# Shaping a nanobody against fungal gluconokinase

The target is a fungal gluconokinase: MAVKPVLIVVMGVSGTGKSTLGKALANSYGFPFIDGDDLHPKSNVEKMSAGFPLTDTDREPWLELIRTTVEHKCVELEHHQRGQEGPTTSETNGPGNDERRRVGVVVGCSALKKYYRDILRGKRKEVASDEAVLPEHLEPPHSDLLPTFFVFIKGQKQVLFDRMQNRKGHFMKASMLESQLNTLEDPEGEDGVVVVNLEDSTEQQVAMARERLEDVGI

The starting nanobody, numbered sequentially rather than by an antibody scheme: QVQLVESGGGSVQAGGSLRLSCAASGVTSGIIAMGWFRQAPGKQREFVAAILILSGETYYADSVKGRFTITRDNAKNTMYLQMDSLKPEDTAVYYCNADMALSDDSSIEYWGQGTQVTVSS

Every structure and binding effect here is a computed prediction, and none is an experimental measurement.

## The surface around target Ser175 and Glu178

Q: Binder Asp99, in the CDR3 loop, rests against target Met172 and hydrogen-bonds to target Ser175. Does D99K leave the target bound more firmly than the starting design does?

A: No, just as firmly in the prediction. Lysine still touches Met172 and swaps the Ser175 bond for one to the Met172 backbone, apparently an even trade. The starting design remains the parent, the best so far and the base for the next trial.

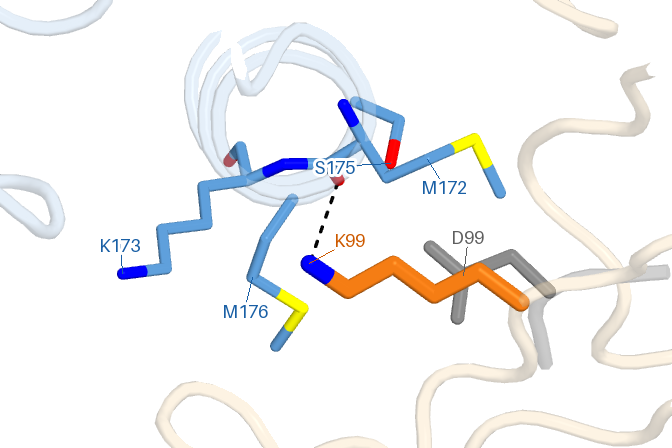
D99K beside target Met172 and Ser175, with the old side chain gray, the new one orange and target residues blue. The close-ups each come from a single predicted structure, whose polar contacts are dashed; some don't hold up in repeat predictions, and the text doesn't count them.

Q: Binder Leu52, in CDR2, lies against target Ser175 and Glu178. Is L52G a gain-of-affinity mutation?

A: No, it reduces predicted affinity, so leucine stays. Glycine makes no lasting contact, and binder Leu54 also loses touch with Glu178. This spot probably needs a side chain to fill it.

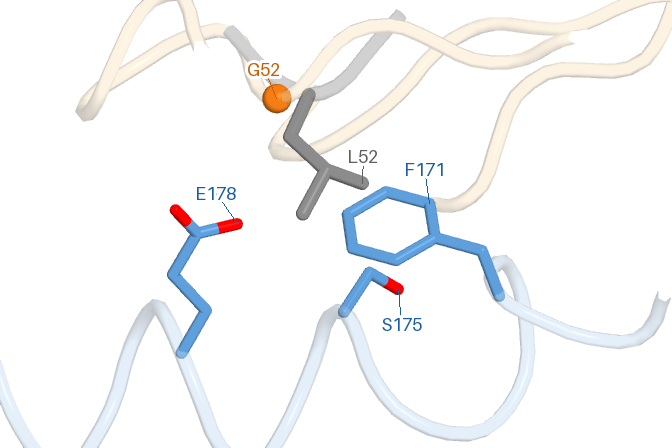
L52G with target Phe171, Ser175 and Glu178.

Q: Binder Ser55, also in CDR2, hydrogen-bonds to target Glu178. True or false: S55K would boost affinity.

A: False; computed affinity stays level, and the parent stands. Lysine loses the hydrogen bond and forms no salt bridge with Glu178, sitting instead near the like charge of target Lys157. The serine's bond may therefore be dispensable.

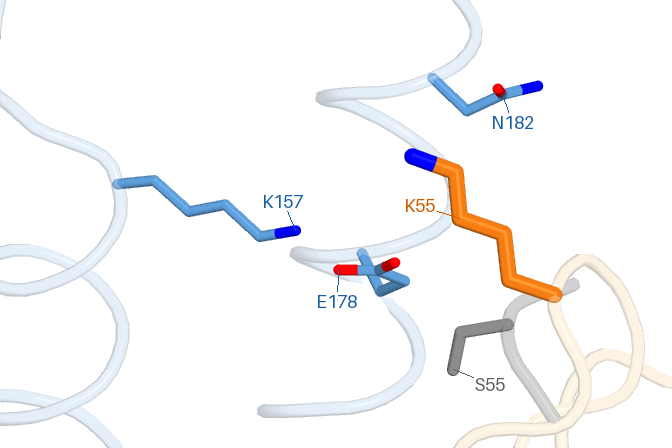
S55K with target Lys157, Glu178 and Asn182.

Q: S55N replaces that same serine, the partner of target Glu178, with an amide. Is this variant going to bind worse?

A: Yes, it is predicted to bind worse, and serine stays. Asparagine keeps a bond to Glu178. Binder Leu54 loses contact with that glutamate, but it does so with S55K too, so the contacts don't explain the drop.

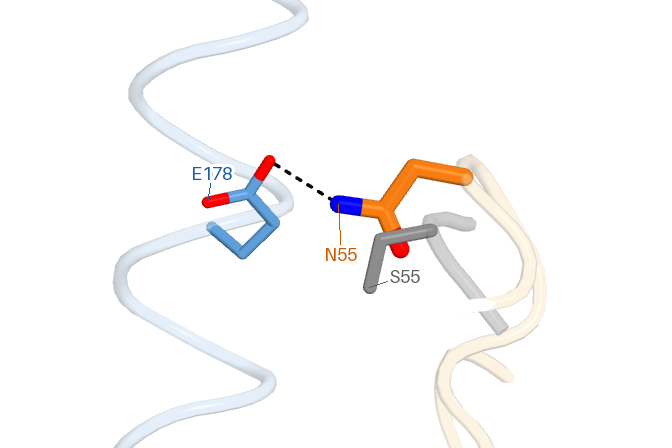
S55N beside target Glu178.

Q: Back at binder Leu52, which touches target Ser175 and Glu178, does L52F give a firmer hold than the parent has?

A: Yes, the modelled hold is firmer, and this becomes the parent. Phenylalanine keeps both contacts and also reaches target Phe171 and Ala174, although binder Leu54 gives up some packing. The order of glycine, leucine and phenylalanine suggests that more nonpolar surface helps here.

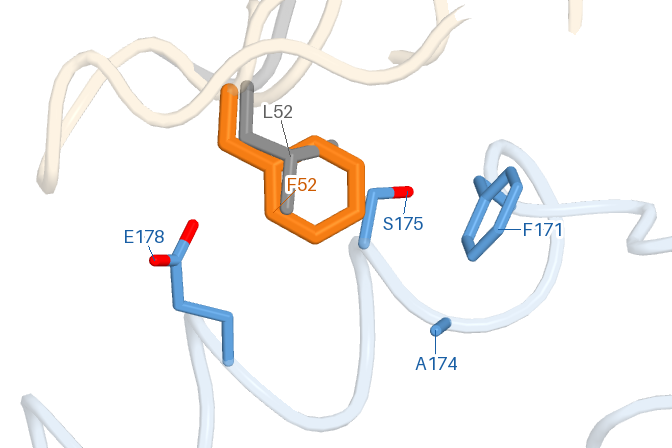
L52F with target Phe171, Ala174, Ser175 and Glu178.

## Around target Phe171 and the nearby methionines

Q: Binder Tyr59, in CDR2, touches target Phe171, while binder Asp99 bonds to target Ser175. Do Y59I and D99Q together bring a gain in affinity?

A: No, predicted affinity is essentially unchanged, and neither is kept. Ile59 has no stable contact, while Gln99 lies against target Phe171, Met172 and Ser175. Binder Ala33, Phe37 and Ala50 also meet Phe171. Gains and losses may cancel, but the two effects cannot be separated.

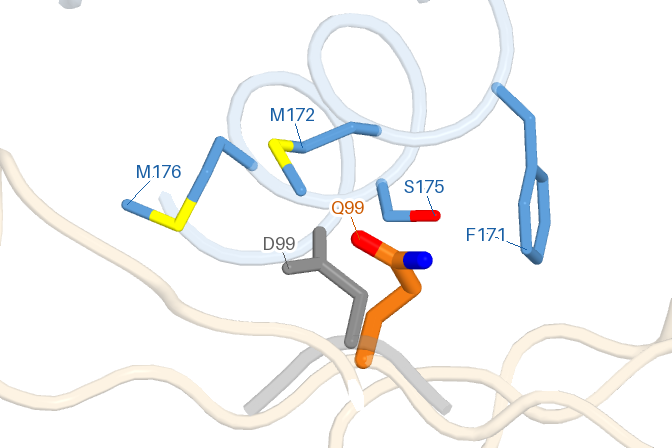
D99Q with target Phe171, Met172 and Ser175.

Q: Binder Ser106, in CDR3, only grazes target Met48 and Met176. True or false: S106A would raise affinity.

A: False; modelled affinity holds steady, so the parent is unchanged. Alanine just brushes Met176, which suggests the serine hydroxyl contributes little.

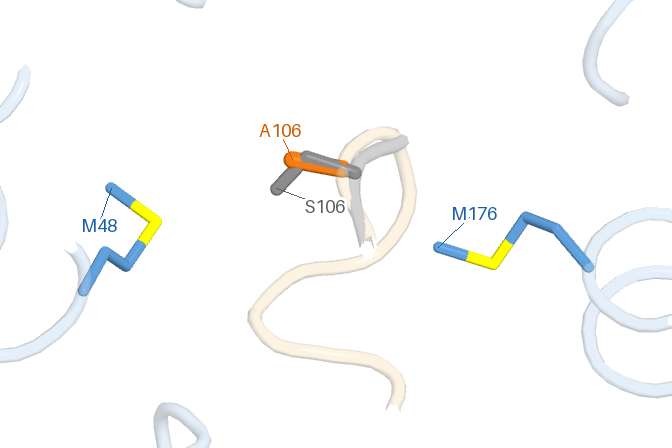
S106A with target Met48 and Met176.

Q: D99P removes the binder aspartate that hydrogen-bonds to target Ser175. Will this variant bind worse?

A: No, it is predicted to bind far better and becomes the parent. Proline nestles against target Phe171, Met172 and Ser175, and binder Ala33, Phe37 and Ala50 gather around Phe171 as binder Tyr59 lets go. The glutamine variant makes much the same contacts without a gain, so proline's rigid ring may help by holding CDR3 in a suitable shape. That comparison is imperfect, since glutamine comes paired with Y59I.

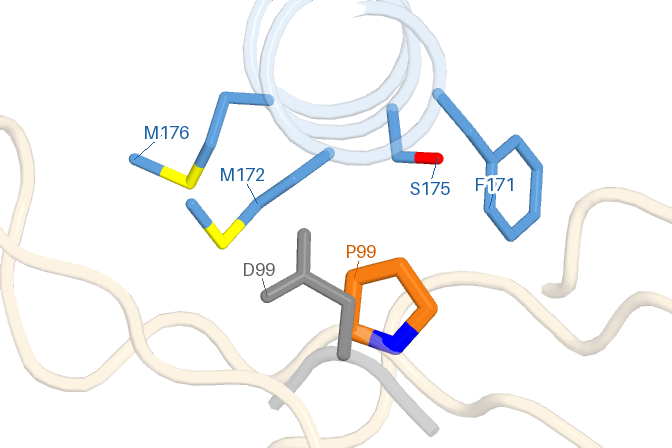
D99P with target Phe171, Met172, Ser175 and Met176.

## CDR3 and the region from target Asp37 to Arg59

Q: Binder Asp104 forms a salt bridge with target Arg59, touches target Ser110 and bonds through its backbone to target Gln180. Binder Ser106 skims target Met176. Do D104E and S106H together tighten the grip?

A: Yes, the predicted grip is tighter, and both join the parent. The longer Glu104 keeps those contacts and adds packing against Arg59. His106 hydrogen-bonds to target Asp37 and presses against it and target Met48. These gains seem to outweigh binder Asp105 losing its links to target Lys18 and Ser110, though neither mutation can take the credit alone.

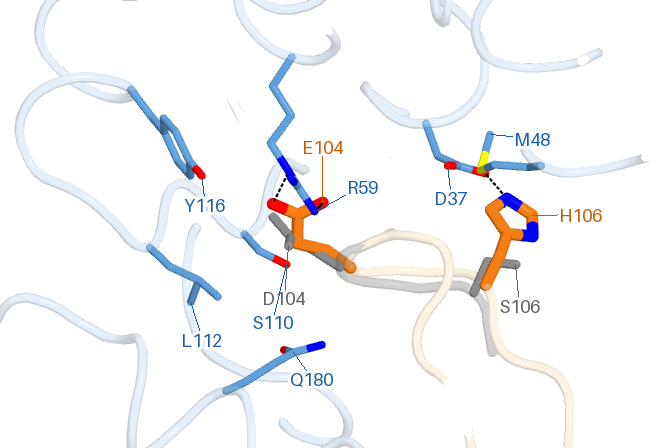
D104E and S106H with target Asp37, Met48, Arg59, Ser110 and Gln180.

Q: Binder Glu104 now engages target Arg59, Ser110 and Gln180. Is E104S an affinity-improving mutation?

A: No, computed affinity falls, and glutamate stays. Serine retains only the backbone bond to Gln180, and binder His106 loses its bond to target Asp37. Both acidic residues pair with Arg59, so the missing negative charge is a likely cause.

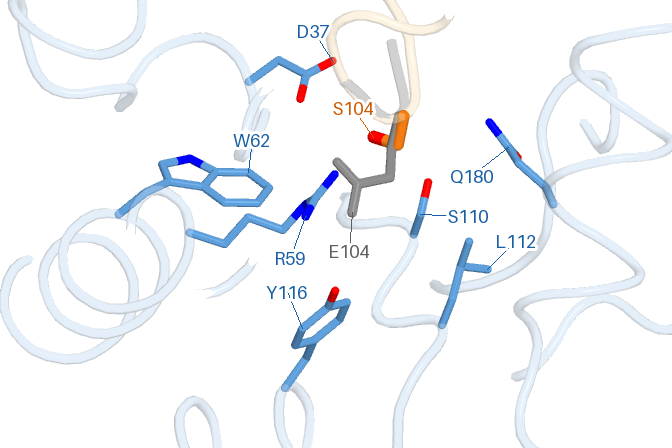
E104S with target Asp37, Arg59, Ser110 and Gln180.

Q: Binder Leu102 tucks against target Met48, Gly51 and Phe52, and shares a backbone-to-backbone hydrogen bond with target Leu54. True or false: L102E would boost affinity.

A: False; predicted affinity drops sharply, and leucine stays. The variant cannot be placed reliably on the target, so its contacts are unknown. Burying a charge against this largely nonpolar patch is probably costly, because glutamate must shed water with little in return.

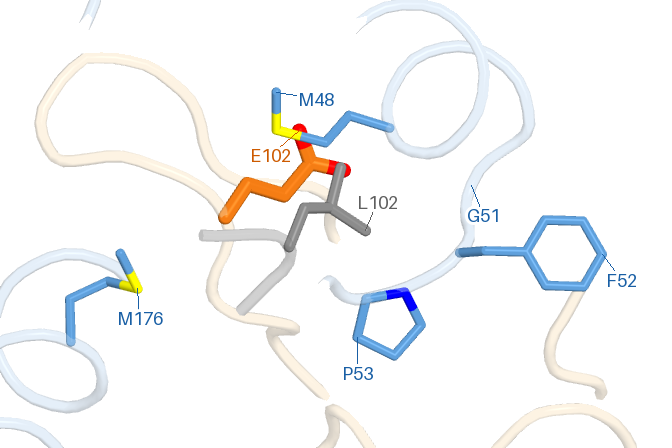
L102E laid onto the parent's pose, with target Met48, Gly51 and Phe52.

Q: Binder Ile108, further along CDR3, makes only glancing contact with target Gly51 and Met172. Is the I108V variant going to bind worse?

A: No, it is expected to bind about equally, and the parent stands. Valine, one carbon smaller, still brushes Met172. A position this loosely engaged probably has little to lose.

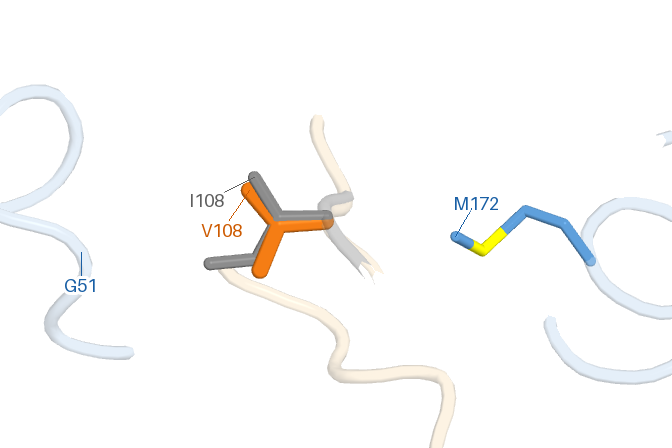
I108V with target Gly51 and Met172.

## Across the three binding loops

Q: Binder Phe52 touches target Phe171, Ser175 and Glu178, and binder Pro99 touches target Phe171, Met172 and Ser175. Do F52L and P99K leave the target more firmly bound?

A: No, far less firmly in the prediction, and both are dropped. Leu52 keeps Ser175 and Glu178, while Lys99 touches Met172 and bonds to its backbone. Neither reaches Phe171, and binder Asn97 loses it too. The pair removes two residues that each help in their own trials, which supports the value of enclosing that target ring.

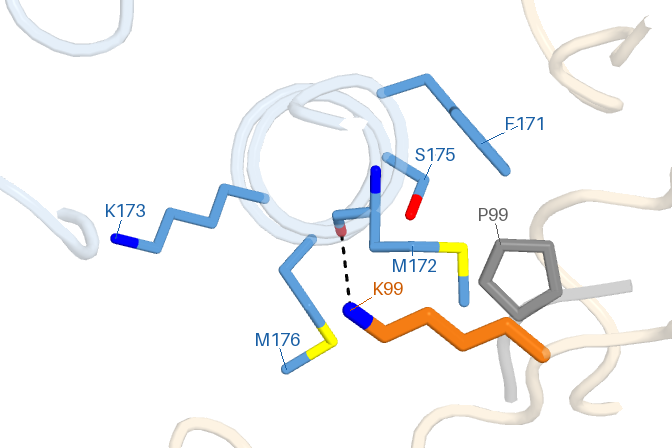
P99K with target Phe171, Met172 and Ser175.

Q: Binder Gly30, in CDR1, hardly reaches target Pro53, while binder Asp105, in CDR3, sits against the like charge of target Asp37. Is G30T plus D105N a gain in affinity?

A: No, modelled affinity is much lower, so neither is kept. Thr30 settles against Pro53, and Asn105 touches Asp37 without the repulsion, while binder His106 loses its packing there. These mostly favorable-looking contacts don't explain so large a loss, and either mutation could be responsible.

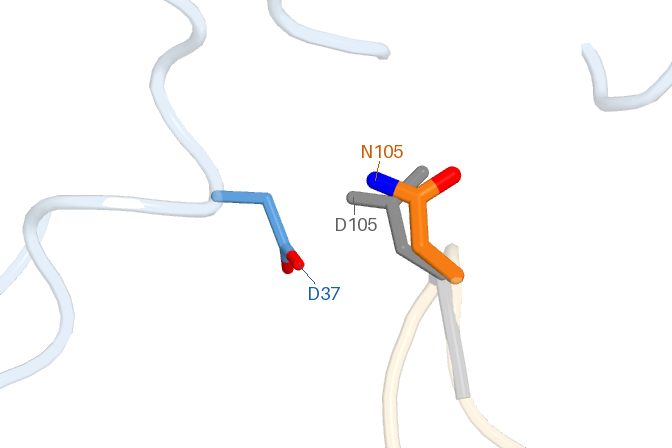
D105N beside target Asp37.

Q: Binder Phe52 covers target Phe171, Ser175 and Glu178, and binder Ser103, in CDR3, leans on target Leu54. True or false: F52R with S103W would increase affinity.

A: False; computed affinity falls steeply, and the parent stays. Arg52 touches Ser175 and Glu178 but forms no salt bridge and misses Phe171. Binder Phe37 also leaves Phe171, and binder Glu57 loses its salt bridge to target Lys157. Trp103 spreads across target Asp37, His40, Met48 and Leu54, bonding to Asp37. Lost aromatic packing is a plausible cause, though tryptophan's bulk may also hurt.

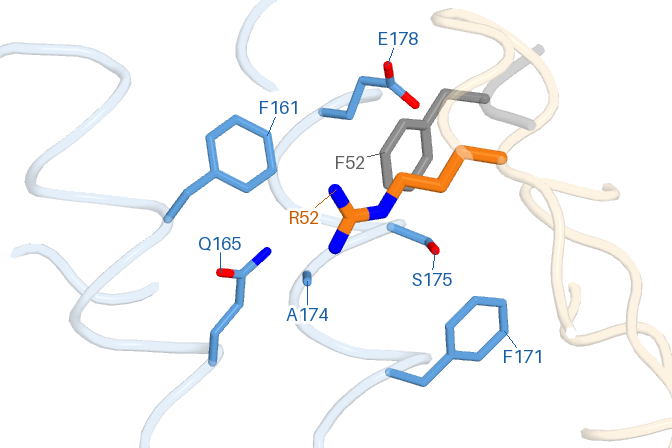
F52R with target Phe171, Ala174, Ser175 and Glu178.

Q: Binder Ile32, in CDR1, fits against Ser175, Met176 and Ser179 on a target helix. Will the I32H variant bind worse?

A: Yes, far worse by prediction, so isoleucine stays. Histidine touches and hydrogen-bonds to Ser179 but gives up the other two residues. Binder Asn97 and Ala101 also lose target Phe171 and Met176, respectively. A flat, polar ring seems a poor substitute for branched, nonpolar packing on this helix.

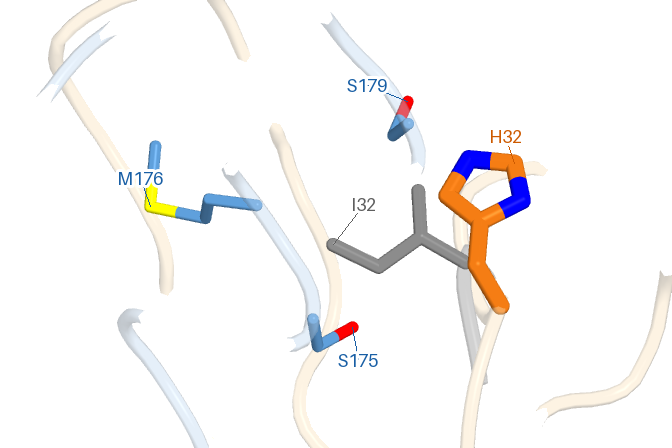
I32H with target Ser175, Met176 and Ser179.

Q: Binder Leu54, in CDR2, rests on target Asn182, and binder Ile108 grazes target Gly51 and Met172. Do L54V and I108L give a firmer hold than the parent has?

A: No, the predicted hold is about as firm, and neither is carried forward. Val54 only skims Asn182, while Leu108 keeps the same light contacts, so both positions appear to tolerate similar side chains. Binder Phe52 also loses target Phe171 without evident cost, perhaps because other residues still surround that ring.

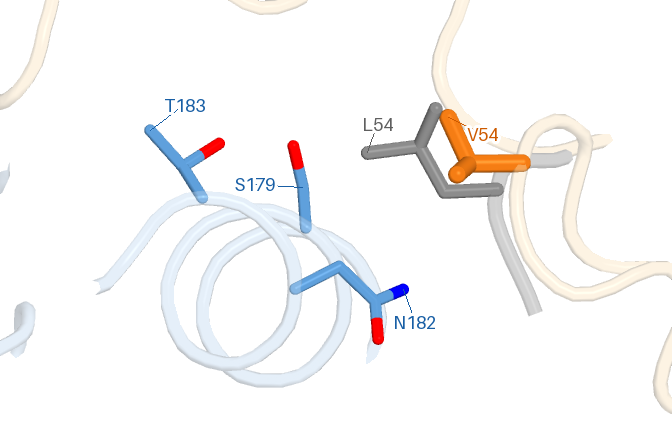
L54V with target Ser179, Asn182 and Thr183.

## The whole interface

The best design carries L52F, D99P, D104E and S106H. Its interface is modelled with confidence, and it is predicted to bind far better than the start.

Its sequence is: QVQLVESGGGSVQAGGSLRLSCAASGVTSGIIAMGWFRQAPGKQREFVAAIFILSGETYYADSVKGRFTITRDNAKNTMYLQMDSLKPEDTAVYYCNAPMALSEDHSIEYWGQGTQVTVSS

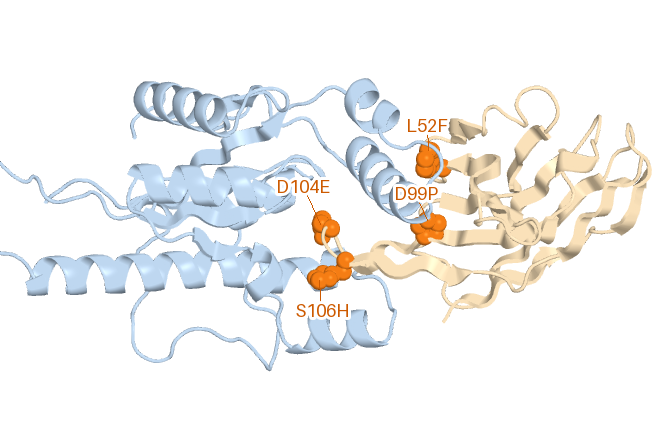
The final complex, with the target pale blue, the binder pale orange and side chains that differ from the start as orange spheres.

The predictions favor close, nonpolar packing around target Phe171 and Ser175. On the binder, that means an aromatic ring at 52, proline at 99 and a branched hydrophobic residue at 32, with Ala33, Phe37, Ala50 and Asn97 helping to surround the target's ring.

Along CDR3, they favor leucine at 102 against target Met48, Gly51 and Phe52, and an acidic residue at 104 facing target Arg59. The best combination tried pairs binder Glu104 with His106, which reaches target Asp37. Conservative changes at binder positions 54 and 108 make little predicted difference.

The predictions argue against glycine at binder position 52, histidine at 32, asparagine at 55, glutamate at 102 and serine at 104, as well as the pairs G30T with D105N and F52R with S103W. Above all, they favor preserving the nonpolar packing at 32, 52, 99 and 102 over trading it for a new charge or hydrogen bond.